A minibinder against a pyridine nucleotide-disulphide oxidoreductase dimerisation domain

The starting design is a 67-residue minibinder that lays one strand alongside a strand of its target and rests a helix on the neighbouring sheet. The target is a pyridine nucleotide-disulphide oxidoreductase dimerisation domain-containing protein from Actinomycetota, possibly just one domain of it. All structures and binding outcomes here are computer predictions, not measurements.

Target sequence: MLVSTHYYSDVAYGWALEDTTSFCKLLADRSTRTLVGAHIIGPHASSLIQQLIQGIRYDRTIDEMATGQYYIHPALGEVIENALLGFGAA

Starting binder sequence: RRRYEDLPPAARELLRLAEENAPKGEPVAVDVGDGFKFASFILPRDGSPELVREVIEELREDLERLQ

Predicted starting complex, target first:
């Protein structure tokens, strides 16, 4: 199982909020590179996780979710982008 | 490290909901004190029971760290 964790403070928007505790953790199957779990703790967590739910619904890999769309900058959604990129390339 | 009963009530509720809903593959969310902290958990429908347990354990460890 692959694990990637990124804190809100790791992106410009979260850093500006001075939030040092909120984070996103993603878990993926190593062989298929599909998400098997996600938890986001912090403000707007349910809104942020919605994009992952859509990716899972359409059977996208972590790579497709990371680079197959634009992530607005600056915004908390970049936490999701960075967590997906944190798994590393296949 | 802290044990389950040392977690804030909201963190314990999140763990309970995650464990309850993991077989369904449904996300959960909880309001965690101070107004606006949320935690959500997704388990893909094809997850194995062992994988489900691993994902929940990662959540427990993270919640314990936040104390």
């Amino acid at each position: 199982m692959l694990v990637s964790t990124h804190y809100y403070s790791d992106v410009a928007y979260g850093w500006a909020l001075e939030d040092t505790t909120s984070f996103c953790k993603l878990l993926a199957d190593r062989s298929t590179r599909t998400l098997v779990g996600a938890h986001i703790i912090g403000p707007h967590a349910s809104s942020l996780i919605q994009q992952l739910i859509q990716g899972i619904r359409y059977d996208r890999t972590i790579d497709e979710m990371a680079t197959g769309q634009y992530y607005i900058h600056p915004a908390l959604g970049e936490v999701i982008e960075n967590a997906l990129l944190g798994f590393g390339a296949a | 490290r802290r044990r389950y009963e040392d977690l804030p009530p909201a963190a314990r509720e999140l763990l309970r909901l995650a464990e309850e809903n993991a077989p369904k593959g449904e996300p959960v969310a909880v309001d965690v004190g101070d107004g606006f902290k949320f935690a959500s958990f997704i388990l893909p429908r094809d997850g194995s029971p062992e994988l489900v347990r691993e994902v929940i354990e990662e959540l427990r460890e993270d919640l314990e760290r936040l104390q």

Along and just beyond the binder's second strand, Phe38, Ser40 and Ile42 form backbone hydrogen bonds with target Gly42, Ile40 and Ala38. Binder Ile42 also lies against a hydrophobic helical face made of target Ile49, Ile53 and Ile56. The binder's second helix covers target Phe23, Leu27, Val36 and His39, and its Glu58 and Asp62 form salt bridges with target Lys25. Each variant is made from the best design so far, the incumbent, and every replacement is in the binder.

Ser40Val/Leu59Met alters a strand serine that pairs with target Ile40 and touches Ile49, and a helix leucine that rests on target His39. Predicted binding is about the same, and the starting design stays. The valine keeps the pairing and adds target Ala45 and Ser46, while the methionine nearly loses His39. A gain may be offsetting a loss.

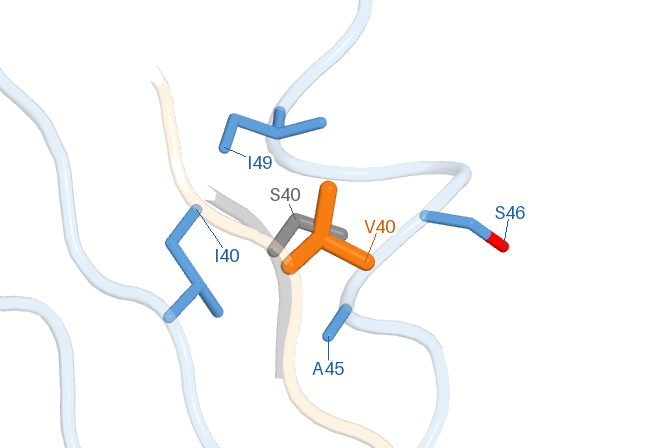
Ser40Val, with the old side chain in gray, the new one in orange, and target Ile40, Ala45, Ser46 and Ile49 in blue. The close-ups each come from a single predicted structure, whose polar contacts are dashed; the text follows the consensus of the predictions, so the two can differ.

In Lys37Asp/Leu43Thr/Glu54Lys, the outgoing lysine hydrogen-bonds to target Thr21, while the leucine and glutamate only graze target Val36 and Met1. The set leaves predicted binding essentially unchanged and is not kept. Asp37 bonds to target Gly42, Ala45 and Ser46, Thr43 pairs with the backbone of target Val36, and Lys54 meets target Met1. The contacts do not explain why these additions bring no benefit.

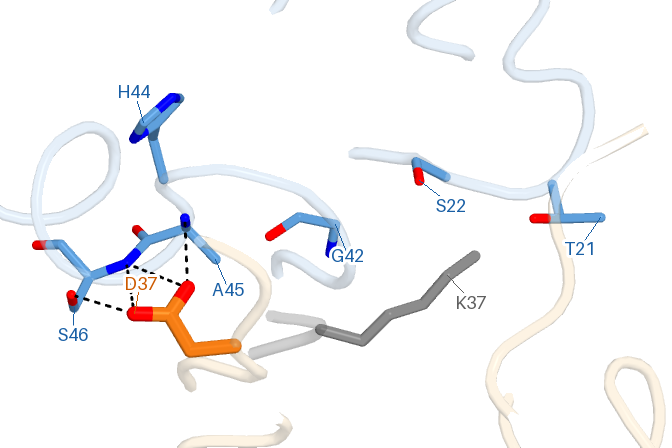
Lys37Asp beside target Thr21, Gly42, Ala45 and Ser46.

Ala29Val/Leu43Pro changes residues in marginal contact with target Ser46 and Val36, respectively. Predicted binding is stronger, and the variant becomes the incumbent. Val29 now rests against target Ser46, and the new proline against target Val36 and Ile56, although binder Val55 leaves target Leu27. Fuller packing and a stiffer loop are plausible reasons, but neither replacement is tested alone. In this model the strand pairing is also shifted by a residue, so that binder Lys37 partners target Gly42.

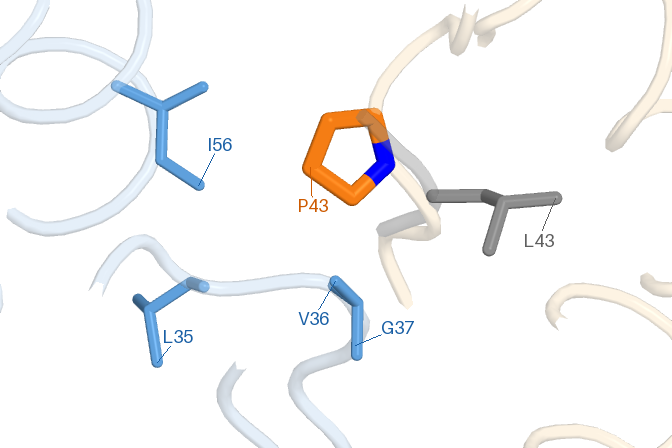
Leu43Pro with target Leu35, Val36, Gly37 and Ile56.

Gly35Ser adds a small side chain to a loop residue that skims target Gly42, Pro43 and His44. The result is weaker predicted binding, so glycine stays. The serine finds no lasting partner. Binder Phe36 loses target Pro43 and binder Arg45 loses its salt bridge to target Asp29, despite some new packing by binder Lys37 and Leu66. The loop may need a backbone shape that glycine adopts more easily than other residues.

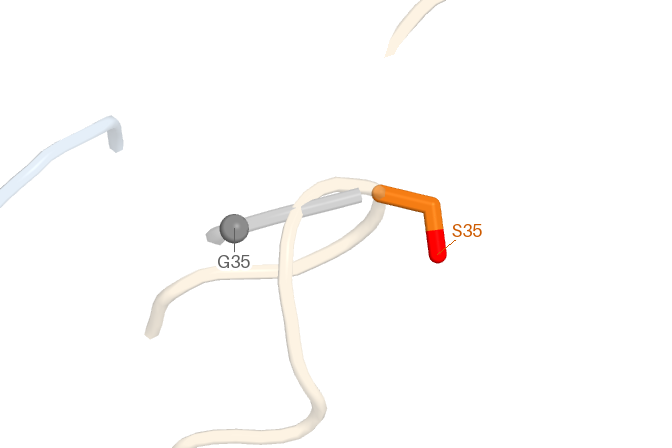
Gly35Ser, with the old binder laid onto the new pose and no target residue near enough to draw.

Gly35Leu puts a larger, hydrophobic side chain at the same lightly touching position. Predicted binding is much weaker, and the incumbent stands. The variant cannot be placed reliably on the target, so there are no new contacts to interpret. With both a polar and a nonpolar replacement faring poorly, the likely requirement is glycine's flexibility or small size.

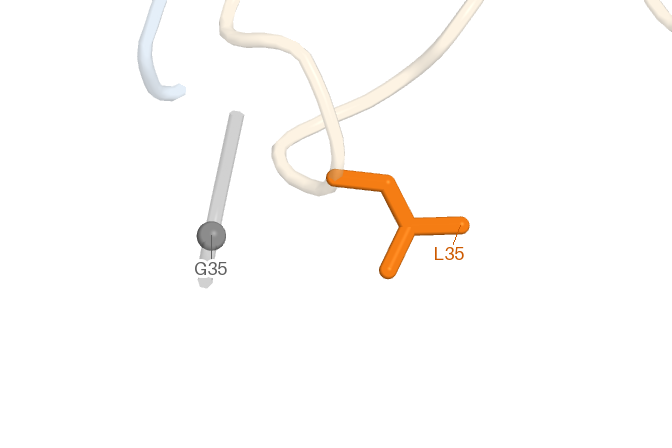
Gly35Leu, with the variant laid onto the earlier design's pose and no target residue near enough to draw.

Glu58Asp shortens the helix side chain that pairs with target Lys25 and lies on Leu27. There is no appreciable change in predicted binding, and glutamate is retained. Aspartate preserves both interactions, which suggests that the site tolerates some variation in reach.

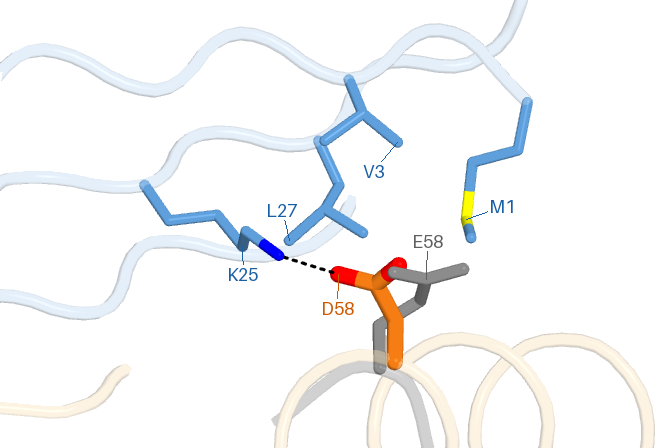
Glu58Asp near target Met1, Val3, Lys25 and Leu27.

Phe36Trp/Leu59Lys replaces a ring lying over target Gly42 and Pro43, together with the leucine on target His39. This pair weakens predicted binding and is set aside. Tryptophan spreads onto target Thr21 and Ile41, and lysine keeps His39 while bonding to the backbone of target Ala38. The bridge from binder Arg45 to target Asp29 disappears. The cost of partly burying a charge may outweigh the added contacts, though the larger ring could also be responsible.

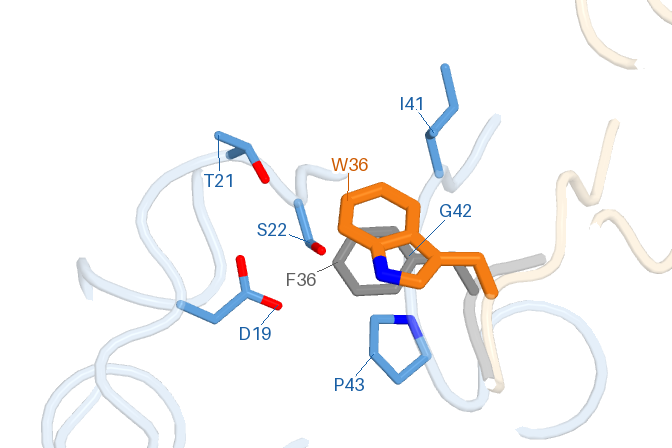
Phe36Trp with target Thr21, Ile41, Gly42 and Pro43.

Lys37Gln concerns a strand residue whose contact in the incumbent is a backbone hydrogen bond to target Gly42. Binding is predicted to be stronger, and glutamine is carried forward. It keeps that bond and adds hydrogen bonds to the backbone of target Ala45 and Ser46 and to the Ser46 side chain. These residues begin a helix, where backbone NH groups typically lack partners, and a neutral amide probably serves them well. Here the gain belongs to a single replacement.

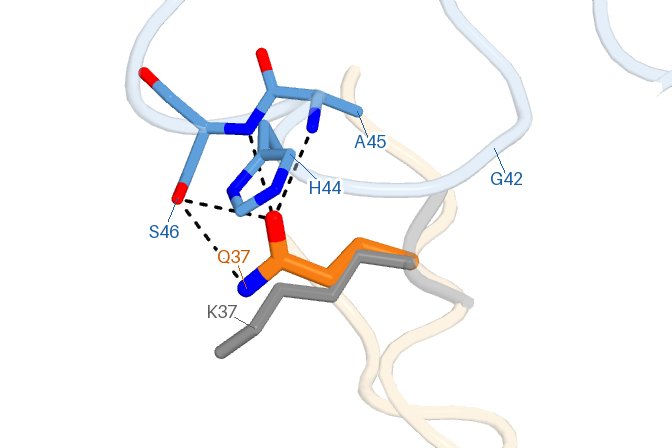
Lys37Gln beside target Gly42, His44, Ala45 and Ser46.

Phe38Leu/Phe41Tyr changes two strand rings. The first lies on target Ile41, and the second touches target Ile53 and Ile56 while its backbone pairs with Ala38. Predicted binding strengthens, and both replacements enter the incumbent. Leucine holds the same partner, and tyrosine keeps the old contacts and also reaches target Ile49. A better fit to the isoleucine-rich face is one possible reason, but the two effects cannot be separated.

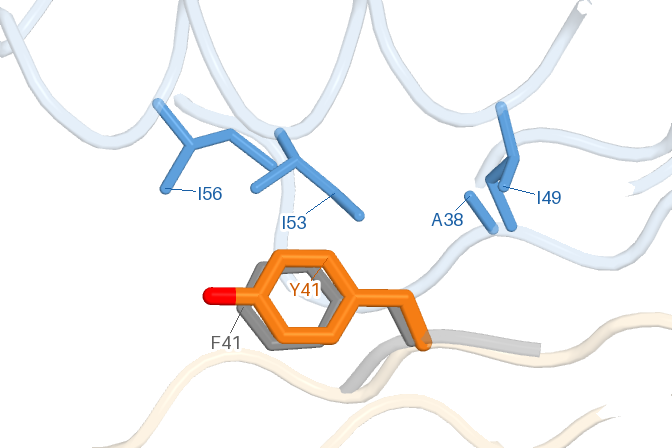
Phe41Tyr with target Ala38, Ile49, Ile53 and Ile56.

Val29Gln/Leu59Asn puts amides in place of the hydrophobic residues on target Ser46 and His39. The variant has much weaker predicted binding and is dropped. Gln29 scarcely reaches Ser46, and Asn59 turns from His39 to bond with target Lys25. Binder Ser40 also loses its hydrogen bond to His39, while binder Phe36 and Tyr41 lose target Ile41 and Ile49. The new polar contacts apparently fail to repay the loss of packing across the interface.

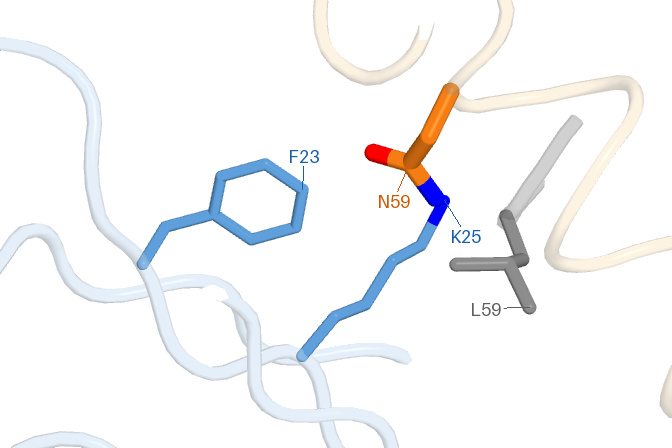
Leu59Asn near target Phe23 and Lys25, with the old binder laid onto the new pose.

Gln37Val/Ile42Thr/Glu54Leu involves the glutamine bonded to target Gly42, Ala45 and Ser46, an isoleucine now just brushing target Val36, and a glutamate resting on target Met1. Predicted binding becomes far weaker, leaving the incumbent in place. Val37 retains the backbone pairing and touches Ala45, but its side chain cannot form hydrogen bonds. Thr42 and Leu54 make only faint contact. Loss of the glutamine's bonds is a likely contributor, though the other replacements may share the cost.

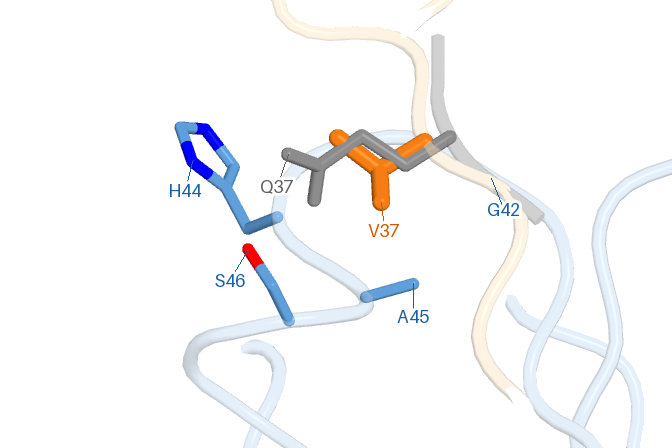
Gln37Val beside target Gly42, His44, Ala45 and Ser46.

Glu58Gln removes the charge from the residue that bridges to target Lys25 and touches Leu27. Predicted binding holds roughly level, and the incumbent is unchanged. Glutamine hydrogen-bonds to Lys25 and stays on Leu27, while elsewhere binder Arg45 parts from target Asp29. Taken with the aspartate variant, this suggests that a polar partner for the lysine suffices here, charged or not.

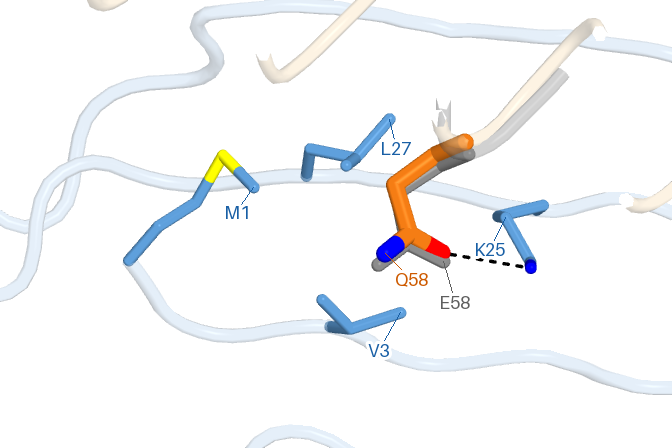
Glu58Gln near target Met1, Val3, Lys25 and Leu27.

Gln37Val/Tyr41Phe/Pro44Ile exchanges the glutamine bonded at target Ala45 and Ser46, the tyrosine on the target's isoleucine-rich face, and a loop proline with no steady partner. Much weaker binding is predicted, and none of the three is kept. Valine touches Ala45 and Ser46 without the former hydrogen bonds, and phenylalanine retains all the tyrosine's contacts. Ile44 reaches target Val36, while binder Arg45 loses both that residue and target Asp29. The recurrence of Val37 points again to the glutamine's bonds, although removing the proline may also disturb the loop.

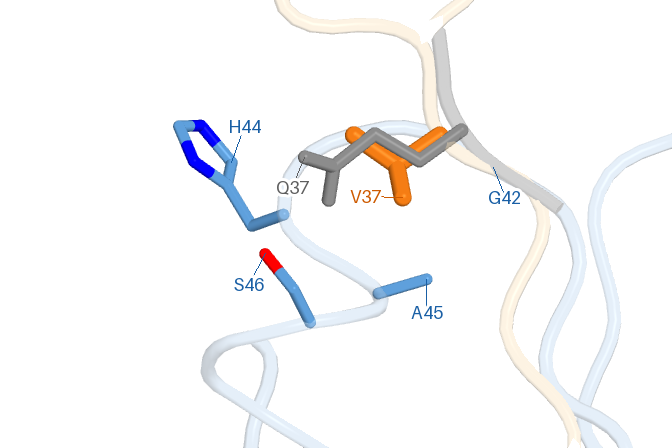
Gln37Val in this variant, with target Gly42, His44, Ala45 and Ser46.

In Phe36Met/Val55Phe/Leu63Glu, the original phenylalanine covers target Ile41, Gly42 and Pro43. The valine touches target Val36 and bonds through its backbone to His39, and the leucine grazes target Ile41. Predicted binding is far weaker, so the variant is discarded. Met36 gives up Ile41, Glu63 has no stable contact, and Phe55 lies across target Leu27, Gly37, Ala38 and His39. Neither binder position 55 nor Ser40 still hydrogen-bonds to His39, and binder Leu66 leaves target Phe23. The bulky ring may unseat the helix, but its effect is not isolated.

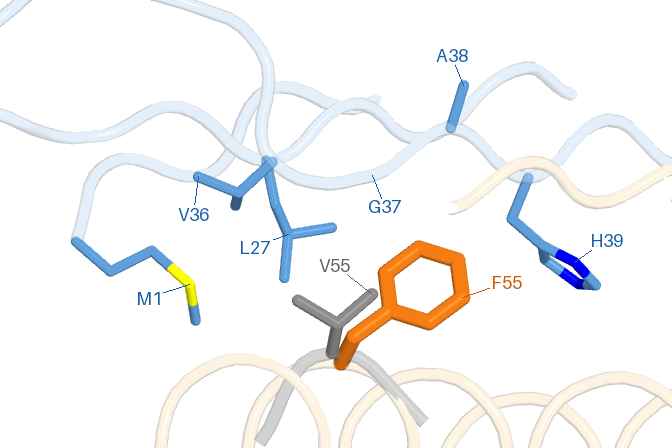
Val55Phe with target Leu27, Val36, Gly37, Ala38 and His39.

Ala39Pro/Arg45Ile replaces a strand alanine that pairs with target Ile40 and touches Ala45, and the loop arginine that contacts target Asp29 and Val36. The pair greatly weakens predicted binding and is not adopted. No dependable bound arrangement emerges. Proline lacks the backbone NH used in strand pairing, so a disrupted strand is the natural inference, with the removal of the arginine's charge possibly adding to it.

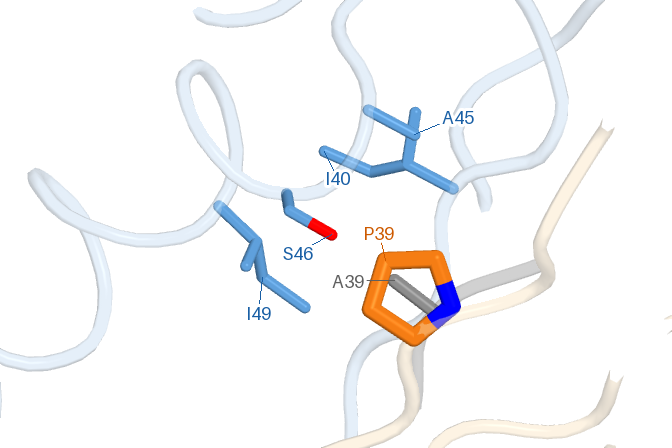
Ala39Pro with target Ile40, Ala45, Ser46 and Ile49.

Glu19Arg/Asp46Arg/Glu54Arg turns three acidic residues into arginines. Of the originals, only Glu54 has a steady contact, with target Met1. Predicted binding comes out stronger, and this variant takes over as incumbent. Arg46 forms a salt bridge with target Asp59 and a hydrogen bond to the backbone of target Ile56. Arg54 stays on Met1, and Arg19 has no steady partner. Binder Val55 regains target Leu27, while binder Arg45 releases target Asp29 and Val36. The Arg46 contacts are the most visible explanation, although the shift in overall charge may also matter.

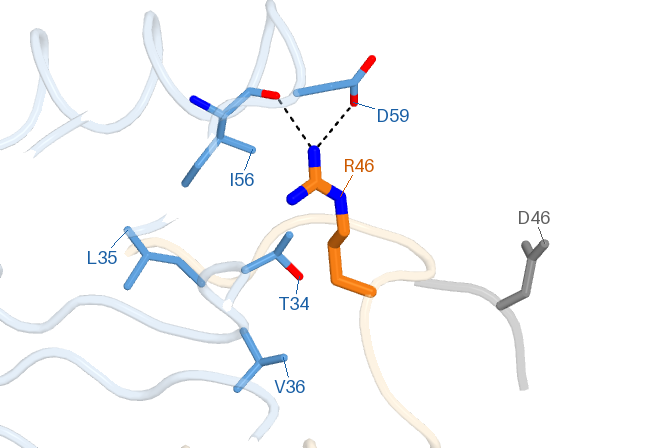
Asp46Arg near target Val36, Ile56 and Asp59, with the old binder laid onto the new pose.

Ala11Gln/Gly47Val/Leu51Thr alters an alanine with no regular target contact, a loop glycine at the fringe of target Val36, and a helix leucine lying on target Met1 and Val36. Predicted binding is much weaker, and the incumbent remains. Val47 and Thr51 both touch Val36, but the threonine misses Met1, and binder Arg46 loses its bond to target Ile56. A reshaped loop, a smaller hydrophobic contact, or both could account for the decline.

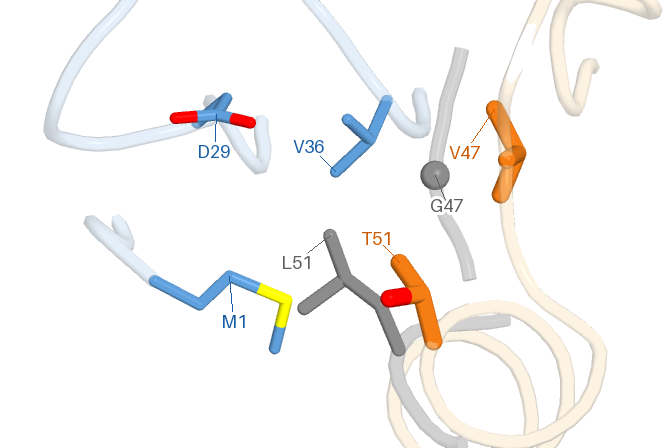
Leu51Thr and Gly47Val with target Met1, Asp29 and Val36.

The best design overall carries Glu19Arg/Ala29Val/Lys37Gln/Phe38Leu/Phe41Tyr/Leu43Pro/Asp46Arg/Glu54Arg. Its predicted binding is much stronger than that of the starting design, and its interface is modelled with confidence.

Final binder sequence: RRRYEDLPPAARELLRLARENAPKGEPVVVDVGDGFQLASYIPPRRGSPELVRRVIEELREDLERLQ

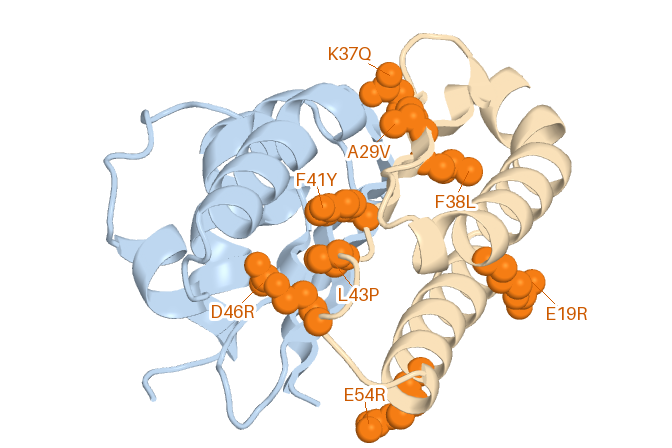
The whole final complex, with the target in pale blue, the binder in pale orange and the side chains that differ from the start as orange spheres.

For this target, the predictions favor a binder strand whose positions 37, 39 and 41 pair with the backbone of target Gly42, Ile40 and Ala38. The best-supported side-chain gain is glutamine at 37, bonding to target Ala45 and Ser46. Around it, the favored design has alanine at 39, an aromatic ring at 41 against target Ile49, Ile53 and Ile56, and hydrophobic residues at 36 and 38 over target Ile41. Binder Val29 on target Ser46, binder Pro43 on target Val36 and Ile56, and binder Arg46 at target Asp59 are also favored, though each arrives with other replacements.

On the binder's second helix, the predictions favor aliphatic residues at 51, 55 and 59 to cover target Met1, Leu27, Val36 and His39. Binder Asp62 and a polar residue at 58 engage target Lys25, with glutamate, aspartate and glutamine serving about equally at 58. The predictions argue against replacing binder Gly35. On the less direct evidence of combined replacements, they also disfavor valine at 37, proline within the paired strand, a bulky ring at 55, and polar or charged residues at 51 and 59.